# A nanobody interface on an ArsR family transcriptional regulator

The nanobody covers a surface of an ArsR family transcriptional regulator made up of a largely hydrophobic helical face, a neighbouring stretch of loop and short helix, and the C-terminal tail. All structures and outcomes described here come from computation, and no affinity has been measured.

Target sequence: METEKGPGRESEKGPEQDLLADDDPRGEQLPQPDAADIELVKVLHALGDPVRLWLLKVYADGGQYSCKPGALGLDHLHKSTVSHHMRTLRESGVTSTRVVGRNRYVRLRREDLDARFPGLLDALIKSLPY

Starting nanobody: QVQLQESGGGLVQAGGSLRLSCAASGSIPSPNVMGWYRQAPGKEREFVAGIAGGFLPNYADSVKGRFTISRDNDTVYLQMNSLKPEDTAVYYCAAKFPPPDREDEAIAYWGQGTQVTVSS

The two are predicted to dock like this:
């Protein structure tokens, strides 16, 4: 019987993960649109993809997630493909990405999107199975 | 405690078909990815197919076009057509869910495995 967890766990011990609040001075936020500039058409385009809808489902609980494919259940996708999806979500304003050392952490911009498009995220998330 | 139970393995001649099933005995945290991995003797375990949520199937290049993954609630199926001797392996069902906060890997539940043997 196999009891192993998957490989590829990468831990940079220390304060980076513990200090990933939005105002954490040790993490750099990657470029993203200001909340007032988020456009509905770009959000809908960014979410018109099965991988990015899966990522929306993952991020829906409000947590911060590693960009690594293994942490996202996307073990089979090439790293550059995952990076493309992350950039598309970030540039549309759906997510924010914070870089701490060699690690990148992503979270949903729930508050900004709810303010701009009331009810949109909830309807999308509830429409996804499992 | 979640347990995964595979069924549908067996012996089949090359070119034949098998359908694997995997059922969970408890609730798997949502959202999750269910899928199949395989391990031939003397080789590393490799990804075969997965389905994220119920809407995002993905396949290893070696099985694309021959295998189809599907899911109904916490039961996942793998339809294996045009089987080749190279597909001979123990097939493991897996269910993974992405944990938030600082984790670099999904938490995984694994089945016991079911043998698939494809004869020439």
């Amino acid at each position: 019987m196999e009891t192993e967890k998957g490989p590829g766990r990468e831990s940079e011990k220390g304060p980076e993960q513990d200090l990933l609040a939005d105002d954490d001075p040790r993490g750099e936020q990657l470029p993203q649109p200001d909340a007032a500039d988020i456009e509905l058409v770009k959000v809908l385009h960014a979410l018109g993809d099965p991988v990015r809808l899966w990522l929306l489902k993952v991020y829906a609980d409000g947590g911060q997630y590693s960009c690594k494919p293994g942490a996202l259940g996307l073990d089979h996708l090439h790293k550059s493909t995952v990076s493309h999806h992350m950039r598309t979500l970030r540039e549309s304003g759906v997510t924010s990405t914070r870089v701490v050392g060699r690690n990148r952490y992503v979270r949903l911009r729930r508050e900004d999107l709810d303010a701009r498009f009331p009810g949109l995220l909830d309807a999308l998330i509830k429409s996804l199975p499992y | 405690q979640v347990q995964l139970q595979e069924s549908g393995g067996g012996l089949v001649q090359a070119g034949g078909s098998l359908r694997l099933s995997c059922a969970a005995s408890g609730s798997i945290p949502s959202p999750n990815v269910m899928g199949w991995y395989r391990q031939a003797p003397g080789k590393e375990r490799e990804f075969v197919a997965g389905i994220a949520g119920g809407f995002l199937p993905n396949y290893a290049d070696s099985v694309k076009g021959r295998f189809t993954i599907s899911r109904d609630n916490d039961t996942v199926y793998l339809q294996m057509n045009s089987l080749k001797p190279e597909d001979t392996a123990v097939y493991y069902c897996a269910a993974k869910f992405p944990p938030p906060d600082r984790e670099d890997e999904a938490i995984a539940y694994w089945g016991q495995g079911t043998q698939v043997t494809v004869s020439s």

Numbering runs sequentially along each chain rather than following an antibody scheme. Each candidate is built from, and compared with, the best design so far, called the template. Changes always refer to binder residues.

At the start, the binder's CDR1 and CDR2 gather around target Trp54. CDR3 follows the target from Gln64 to Leu72, while framework residues reach target Asp75, His76 and Tyr130.

## Charged CDR3 residues and the CDR2 tip

Predicted engagement of the target by the Glu103Asp candidate wanes. The CDR3 glutamate only grazes target Ser66 and Ala71, and the shorter aspartate holds no lasting contact. Binder Asp104 also loses its packing against target Lys68, and binder Phe55 trades target Leu53 for Pro50, so the cost may be partly indirect. The change is dropped.

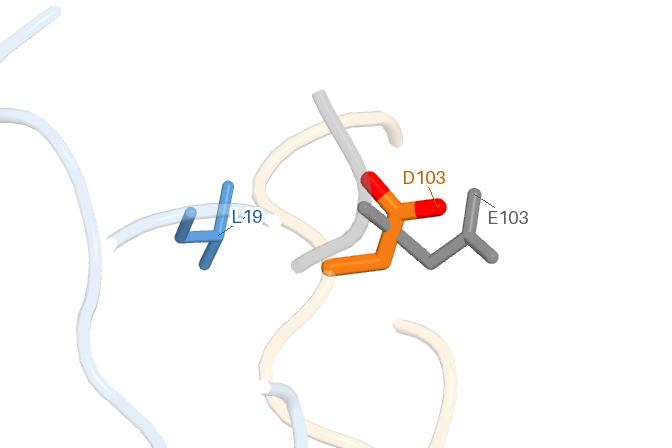
Glu103Asp near target Leu19, with the old binder laid onto the new pose, the old side chain in gray, the new one in orange and target residues in blue. In every panel, a dashed line is a polar contact in that particular model; the text counts only contacts that most of the models share.

For Gly53Ser and Phe55Met in CDR2, with Asp101Leu and Arg102Glu in CDR3, the computed change in binding is a large decrease. No reliable pose emerges, and the template stands. In the template, Gly53 lies close to target Trp54 and the tail, Phe55 rests against target Leu53, Trp54, Leu128 and Pro129, and the Asp101 backbone bonds to target Gln64. Arg102 forms a salt bridge with target Asp18, which glutamate would be expected to repel. The individual effects cannot be separated.

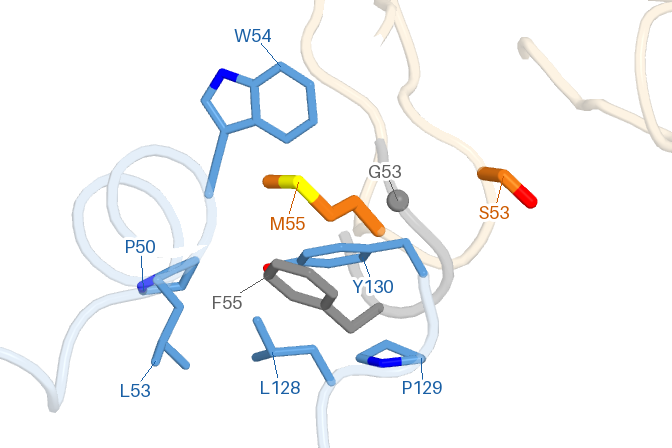
Phe55Met and Gly53Ser with target Pro50, Leu53, Trp54, Leu128, Pro129 and Tyr130.

The modelled effect of Arg102Asn on binding is strongly negative. The neutral, shorter side chain gives up the salt bridge to target Asp18 and lies against target Tyr105. The binder shifts, losing contacts from its Phe55, Leu56 and Asn73 to target Leu53, Trp54 and Tyr130, respectively. Arginine may help position the whole binder, and it is retained.

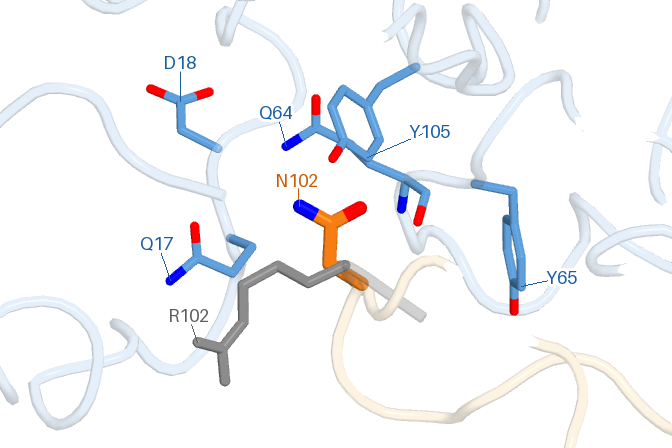
Arg102Asn with target Gln17, Asp18, Gln64, Tyr65 and Tyr105.

## The contact with target His76

Engagement by the Asn58Thr candidate is predicted to intensify. At this CDR2 position, both residues hydrogen-bond to target His76 and pack against it. Branched threonine may present its polar group more rigidly, although the local contacts do not explain the gain. Farther away, binder Asp104 acquires a hydrogen bond to target Ser66. This candidate becomes the template.

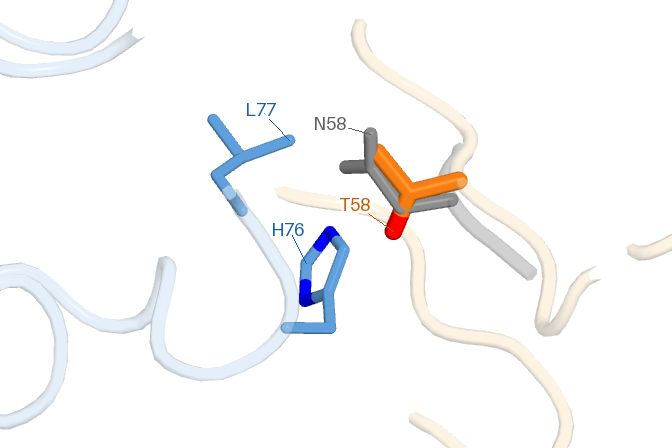
Asn58Thr beside target His76 and Leu77.

## CDR3 and its neighbouring loops

Gly54Ile in CDR2, combined with Pro98Asn, Asp101Tyr and Ala106Gln in CDR3, brings a large predicted decrease in binding. The candidate cannot be placed with confidence and is set aside. In the template, Gly54 and Asp101 only brush target Tyr130 and Gln64, respectively, Pro98 contacts target Val58, and the Ala106 backbone bonds to target Gly70. Added bulk or a less constrained CDR3 could be responsible.

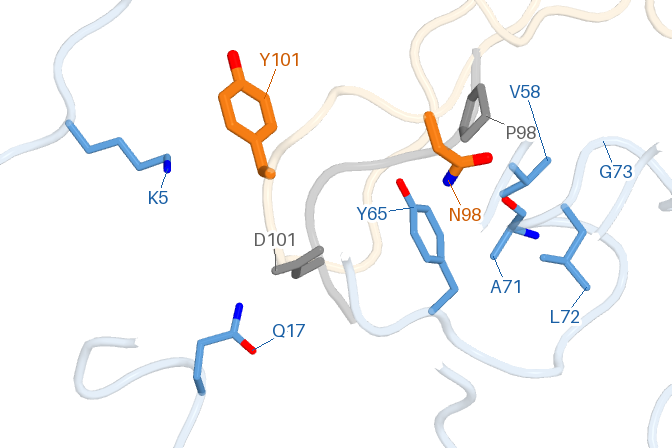
Pro98Asn and Asp101Tyr, laid onto the earlier design's pose, with target residues including Val58, Tyr65, Ala71 and Leu72.

The computed effect of Asp101Gly is roughly neutral. Aspartate makes only marginal contact with target Gln64, and glycine is similarly loose against target Gln64, Tyr65 and Ser66. Binder Arg102 loses a backbone hydrogen bond to target Gln64. The acidic side chain appears dispensable, but the template stays as it is.

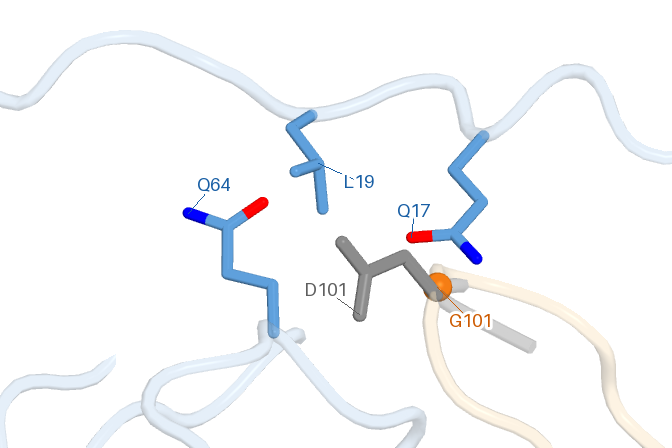
Asp101Gly with target Gln17, Leu19 and Gln64, the old binder laid onto the new pose.

With Ser30Gly in CDR1 and Pro99Val, Asp101Gly and Glu103Asp in CDR3, predicted engagement strengthens. The pose shifts, and binder Asp103 now forms a salt bridge with target Lys68, a backbone hydrogen bond to Ser66, and hydrogen bonds to target Asn103 and Tyr105. Binder Gly101 pairs with the backbone of target Gln64, and binder Pro100 meets target Gly63.

In exchange, binder position 30 loses its hydrogen bond to target Tyr130, and position 99 leaves target Ala71 to graze Tyr65. Neither Asp101Gly nor Glu103Asp helps alone on earlier templates, so the combination may let CDR3 settle differently. All four changes enter the template.

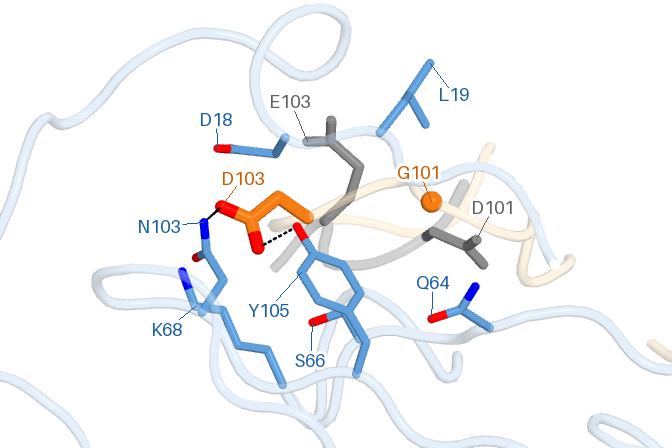
Glu103Asp and Asp101Gly with target residues including Gln64, Ser66, Lys68, Asn103 and Tyr105, the old binder laid onto the new pose.

## CDR2 around target Trp54

For Ala52Trp, Gly53Met and Gly54Thr in CDR2, with Val99Arg in CDR3, modelled binding decreases. Binder Trp52 keeps the contact with target Trp54, reaches Leu74 and His76, and bonds to the Gly73 backbone. Binder Met53 settles against target Trp54 and Tyr130, while Thr54 and Arg99 remain peripheral. However, the pose moves, binder Phe55 leaves target Leu53 and Trp54, and binder Val33 leaves target Gly73. The added bulk seems to displace existing packing, and none of these changes is kept.

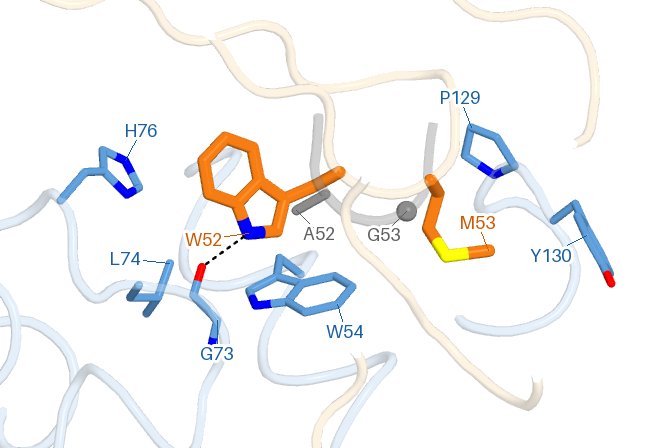
Ala52Trp and Gly53Met with target Trp54, Gly73, Leu74, His76, Pro129 and Tyr130.

## The acidic stretch of CDR3

Asp103Met has an essentially neutral effect on predicted binding. Methionine keeps the backbone hydrogen bond to target Ser66 and packs against target Asn103 and Tyr105 in place of hydrogen bonding. The salt bridge to target Lys68 disappears, suggesting that packing can substitute for charge here. The template retains aspartate.

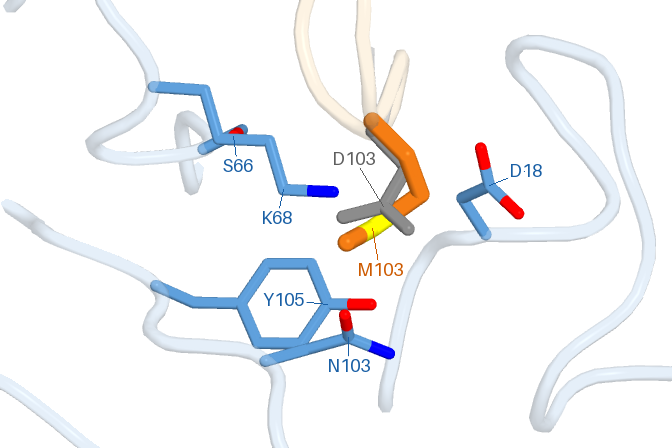
Asp103Met with target Asp18, Ser66, Lys68, Asn103 and Tyr105.

Computed engagement by the Glu105Gln candidate persists about unchanged. Glutamate skims target Gly70 and Ala71, whereas glutamine rests on Gly70 in a shifted pose. The charge has no evident partner, which may explain why it matters little. The change is not adopted.

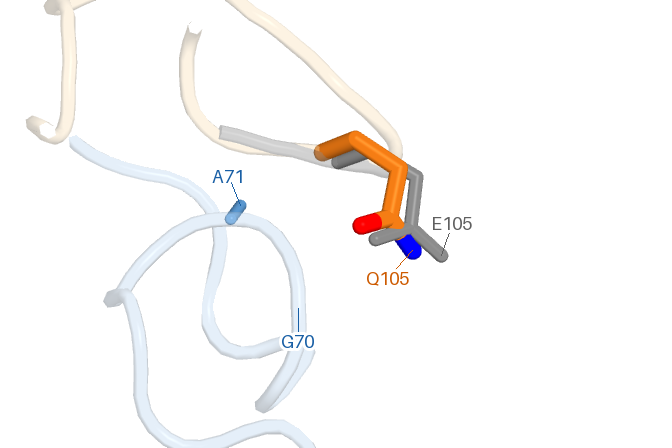
Glu105Gln beside target Gly70 and Ala71.

## Contacts along the target's helices

Leu56Val in CDR2 yields no clear change in predicted binding. Valine still covers target Pro50 and Val51 but no longer reaches Trp54. As the pose adjusts, binder Phe55 exchanges target Leu53 and Leu128 for Tyr130, and binder Thr58 loses its hydrogen bond to target His76. A smaller aliphatic residue seems tolerated, though the template keeps leucine.

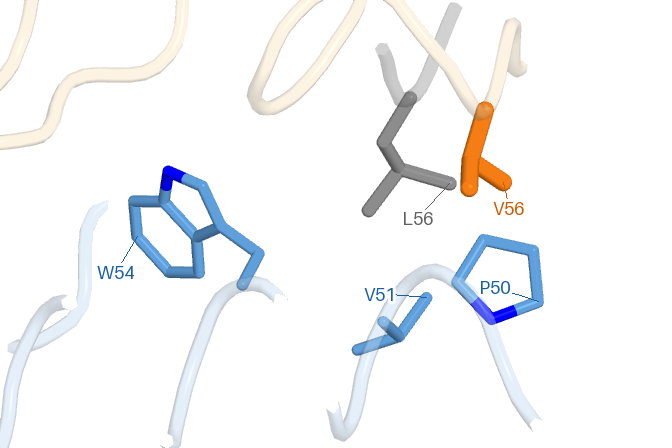
Leu56Val with target Pro50, Val51 and Trp54.

The predicted effect of Gly53Thr and Leu56Pro in CDR2, with Pro98Asn and Asp104Thr in CDR3, is strongly negative. No dependable pose is found, and the candidate is discarded. The changes enlarge a glycine near target Trp54, constrain the backbone beside target Pro50, and remove the proline that contacts target Trp54, Val58, Tyr65 and Leu72. They also remove the charge that pairs binder Asp104 with target Lys68. Any of these could contribute.

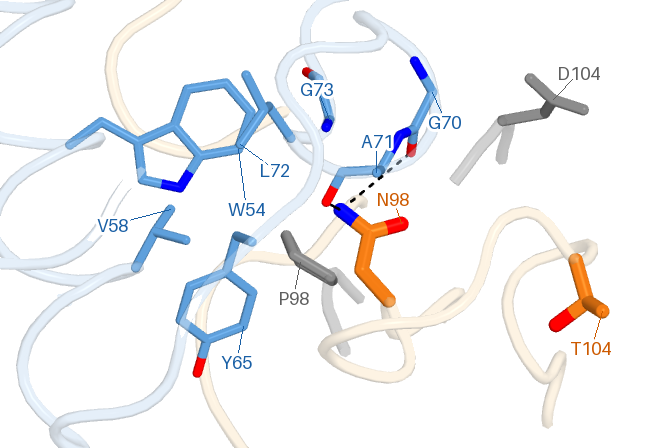
Pro98Asn and Asp104Thr with target residues including Trp54, Val58, Tyr65, Ala71 and Leu72.

Modelled engagement stays about level with Ala106Phe in CDR3. Alanine bonds through its backbone to target Gly70 and touches Ala71, while phenylalanine finds no stable partner. The pose shifts, breaking the salt bridge from binder Asp104 to target Lys68 and adding packing from binder Phe55 to target Pro50 and from binder Asp103 to Lys68. These exchanges may offset one another, and alanine remains.

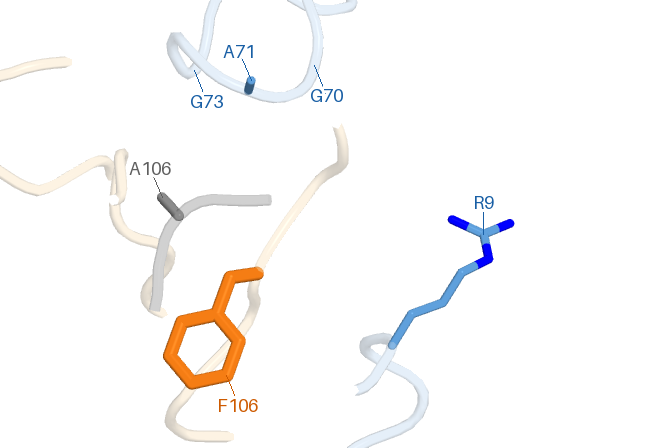
Ala106Phe with target Arg9, Gly70, Ala71 and Gly73.

## CDR1 and CDR2

For Pro29Ser in CDR1, the computed change in binding is an increase. Neither residue holds a contact with the target, and binder Asp103 loses its salt bridge to target Lys68, so the contacts do not account for the gain. Releasing proline's backbone constraint may help CDR1 settle. Ser29 joins the template.

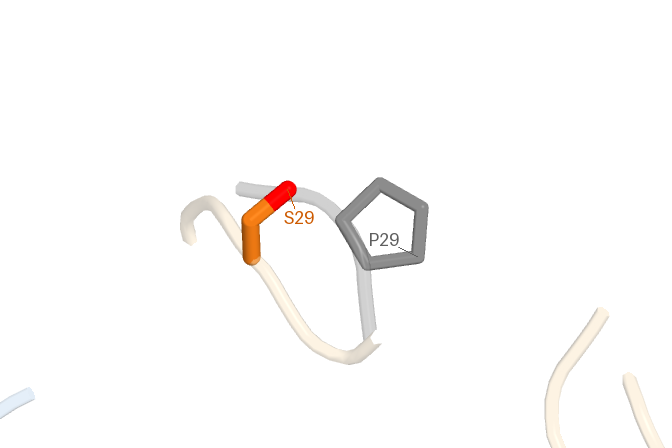
Pro29Ser, with no target residue close enough to be drawn.

Leu56Phe in CDR2 has a strongly negative effect on predicted binding. Leucine fits against target Pro50, Val51 and Trp54, whereas the phenylalanine candidate has no credible pose. Since valine is tolerated, the likely difficulty is the size and rigidity of the ring. The template is unchanged.

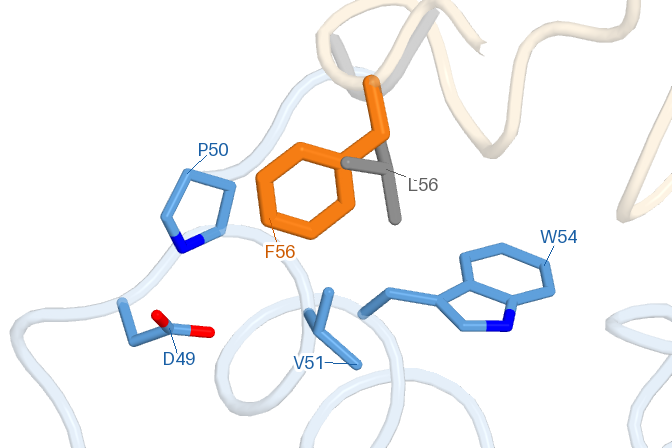
Leu56Phe, laid onto the earlier design's pose, with target Asp49, Pro50, Val51 and Trp54.

## What the target favors

The best design carries Pro29Ser, Ser30Gly, Asn58Thr, Pro99Val, Asp101Gly and Glu103Asp. Its interface is modelled with confidence, and its predicted binding is far better than that of the starting nanobody.

Final nanobody: QVQLQESGGGLVQAGGSLRLSCAASGSISGPNVMGWYRQAPGKEREFVAGIAGGFLPTYADSVKGRFTISRDNDTVYLQMNSLKPEDTAVYYCAAKFPVPGRDDEAIAYWGQGTQVTVSS

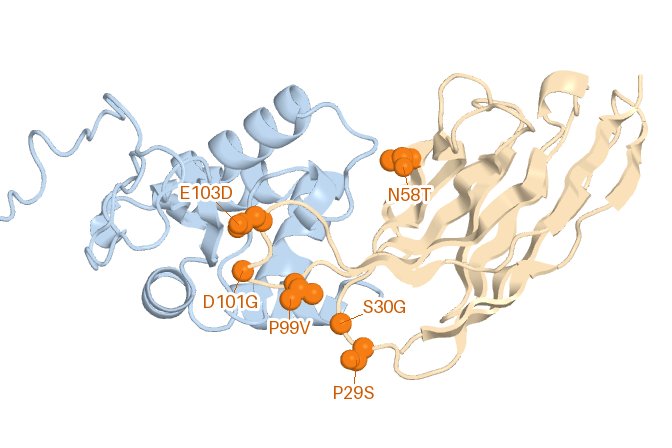
The whole final complex, with the target in pale blue, the binder in pale orange and the side chains that differ from the start as orange spheres.

The predictions favor a close hydrophobic fit around target Trp54, supplied by binder Pro31, Val33, Ala52, Phe55, Leu56 and Pro98. Binder position 56 suits an aliphatic side chain, and position 58 favors threonine over asparagine against target His76. Binder Arg71 and Asn73 hold target Tyr130, while binder Lys96 and Asp104 pair with target Asp75 and Lys68, respectively.

CDR3 also attaches through its backbone, with binder positions 101, 103, 104 and 106 bonding to target Gln64, Ser66, Ala71 and Gly70. Charge appears optional at binder positions 101, 103 and 105. Arginine is favored over asparagine at 102, although its initial salt bridge is absent from the final model. Serine is preferred to proline at 29, away from direct contact.

The predictions argue against phenylalanine at binder position 56. They also discourage enlarging binder positions 52 to 54 or replacing Pro98, although those changes appear only in combinations and their separate costs remain uncertain.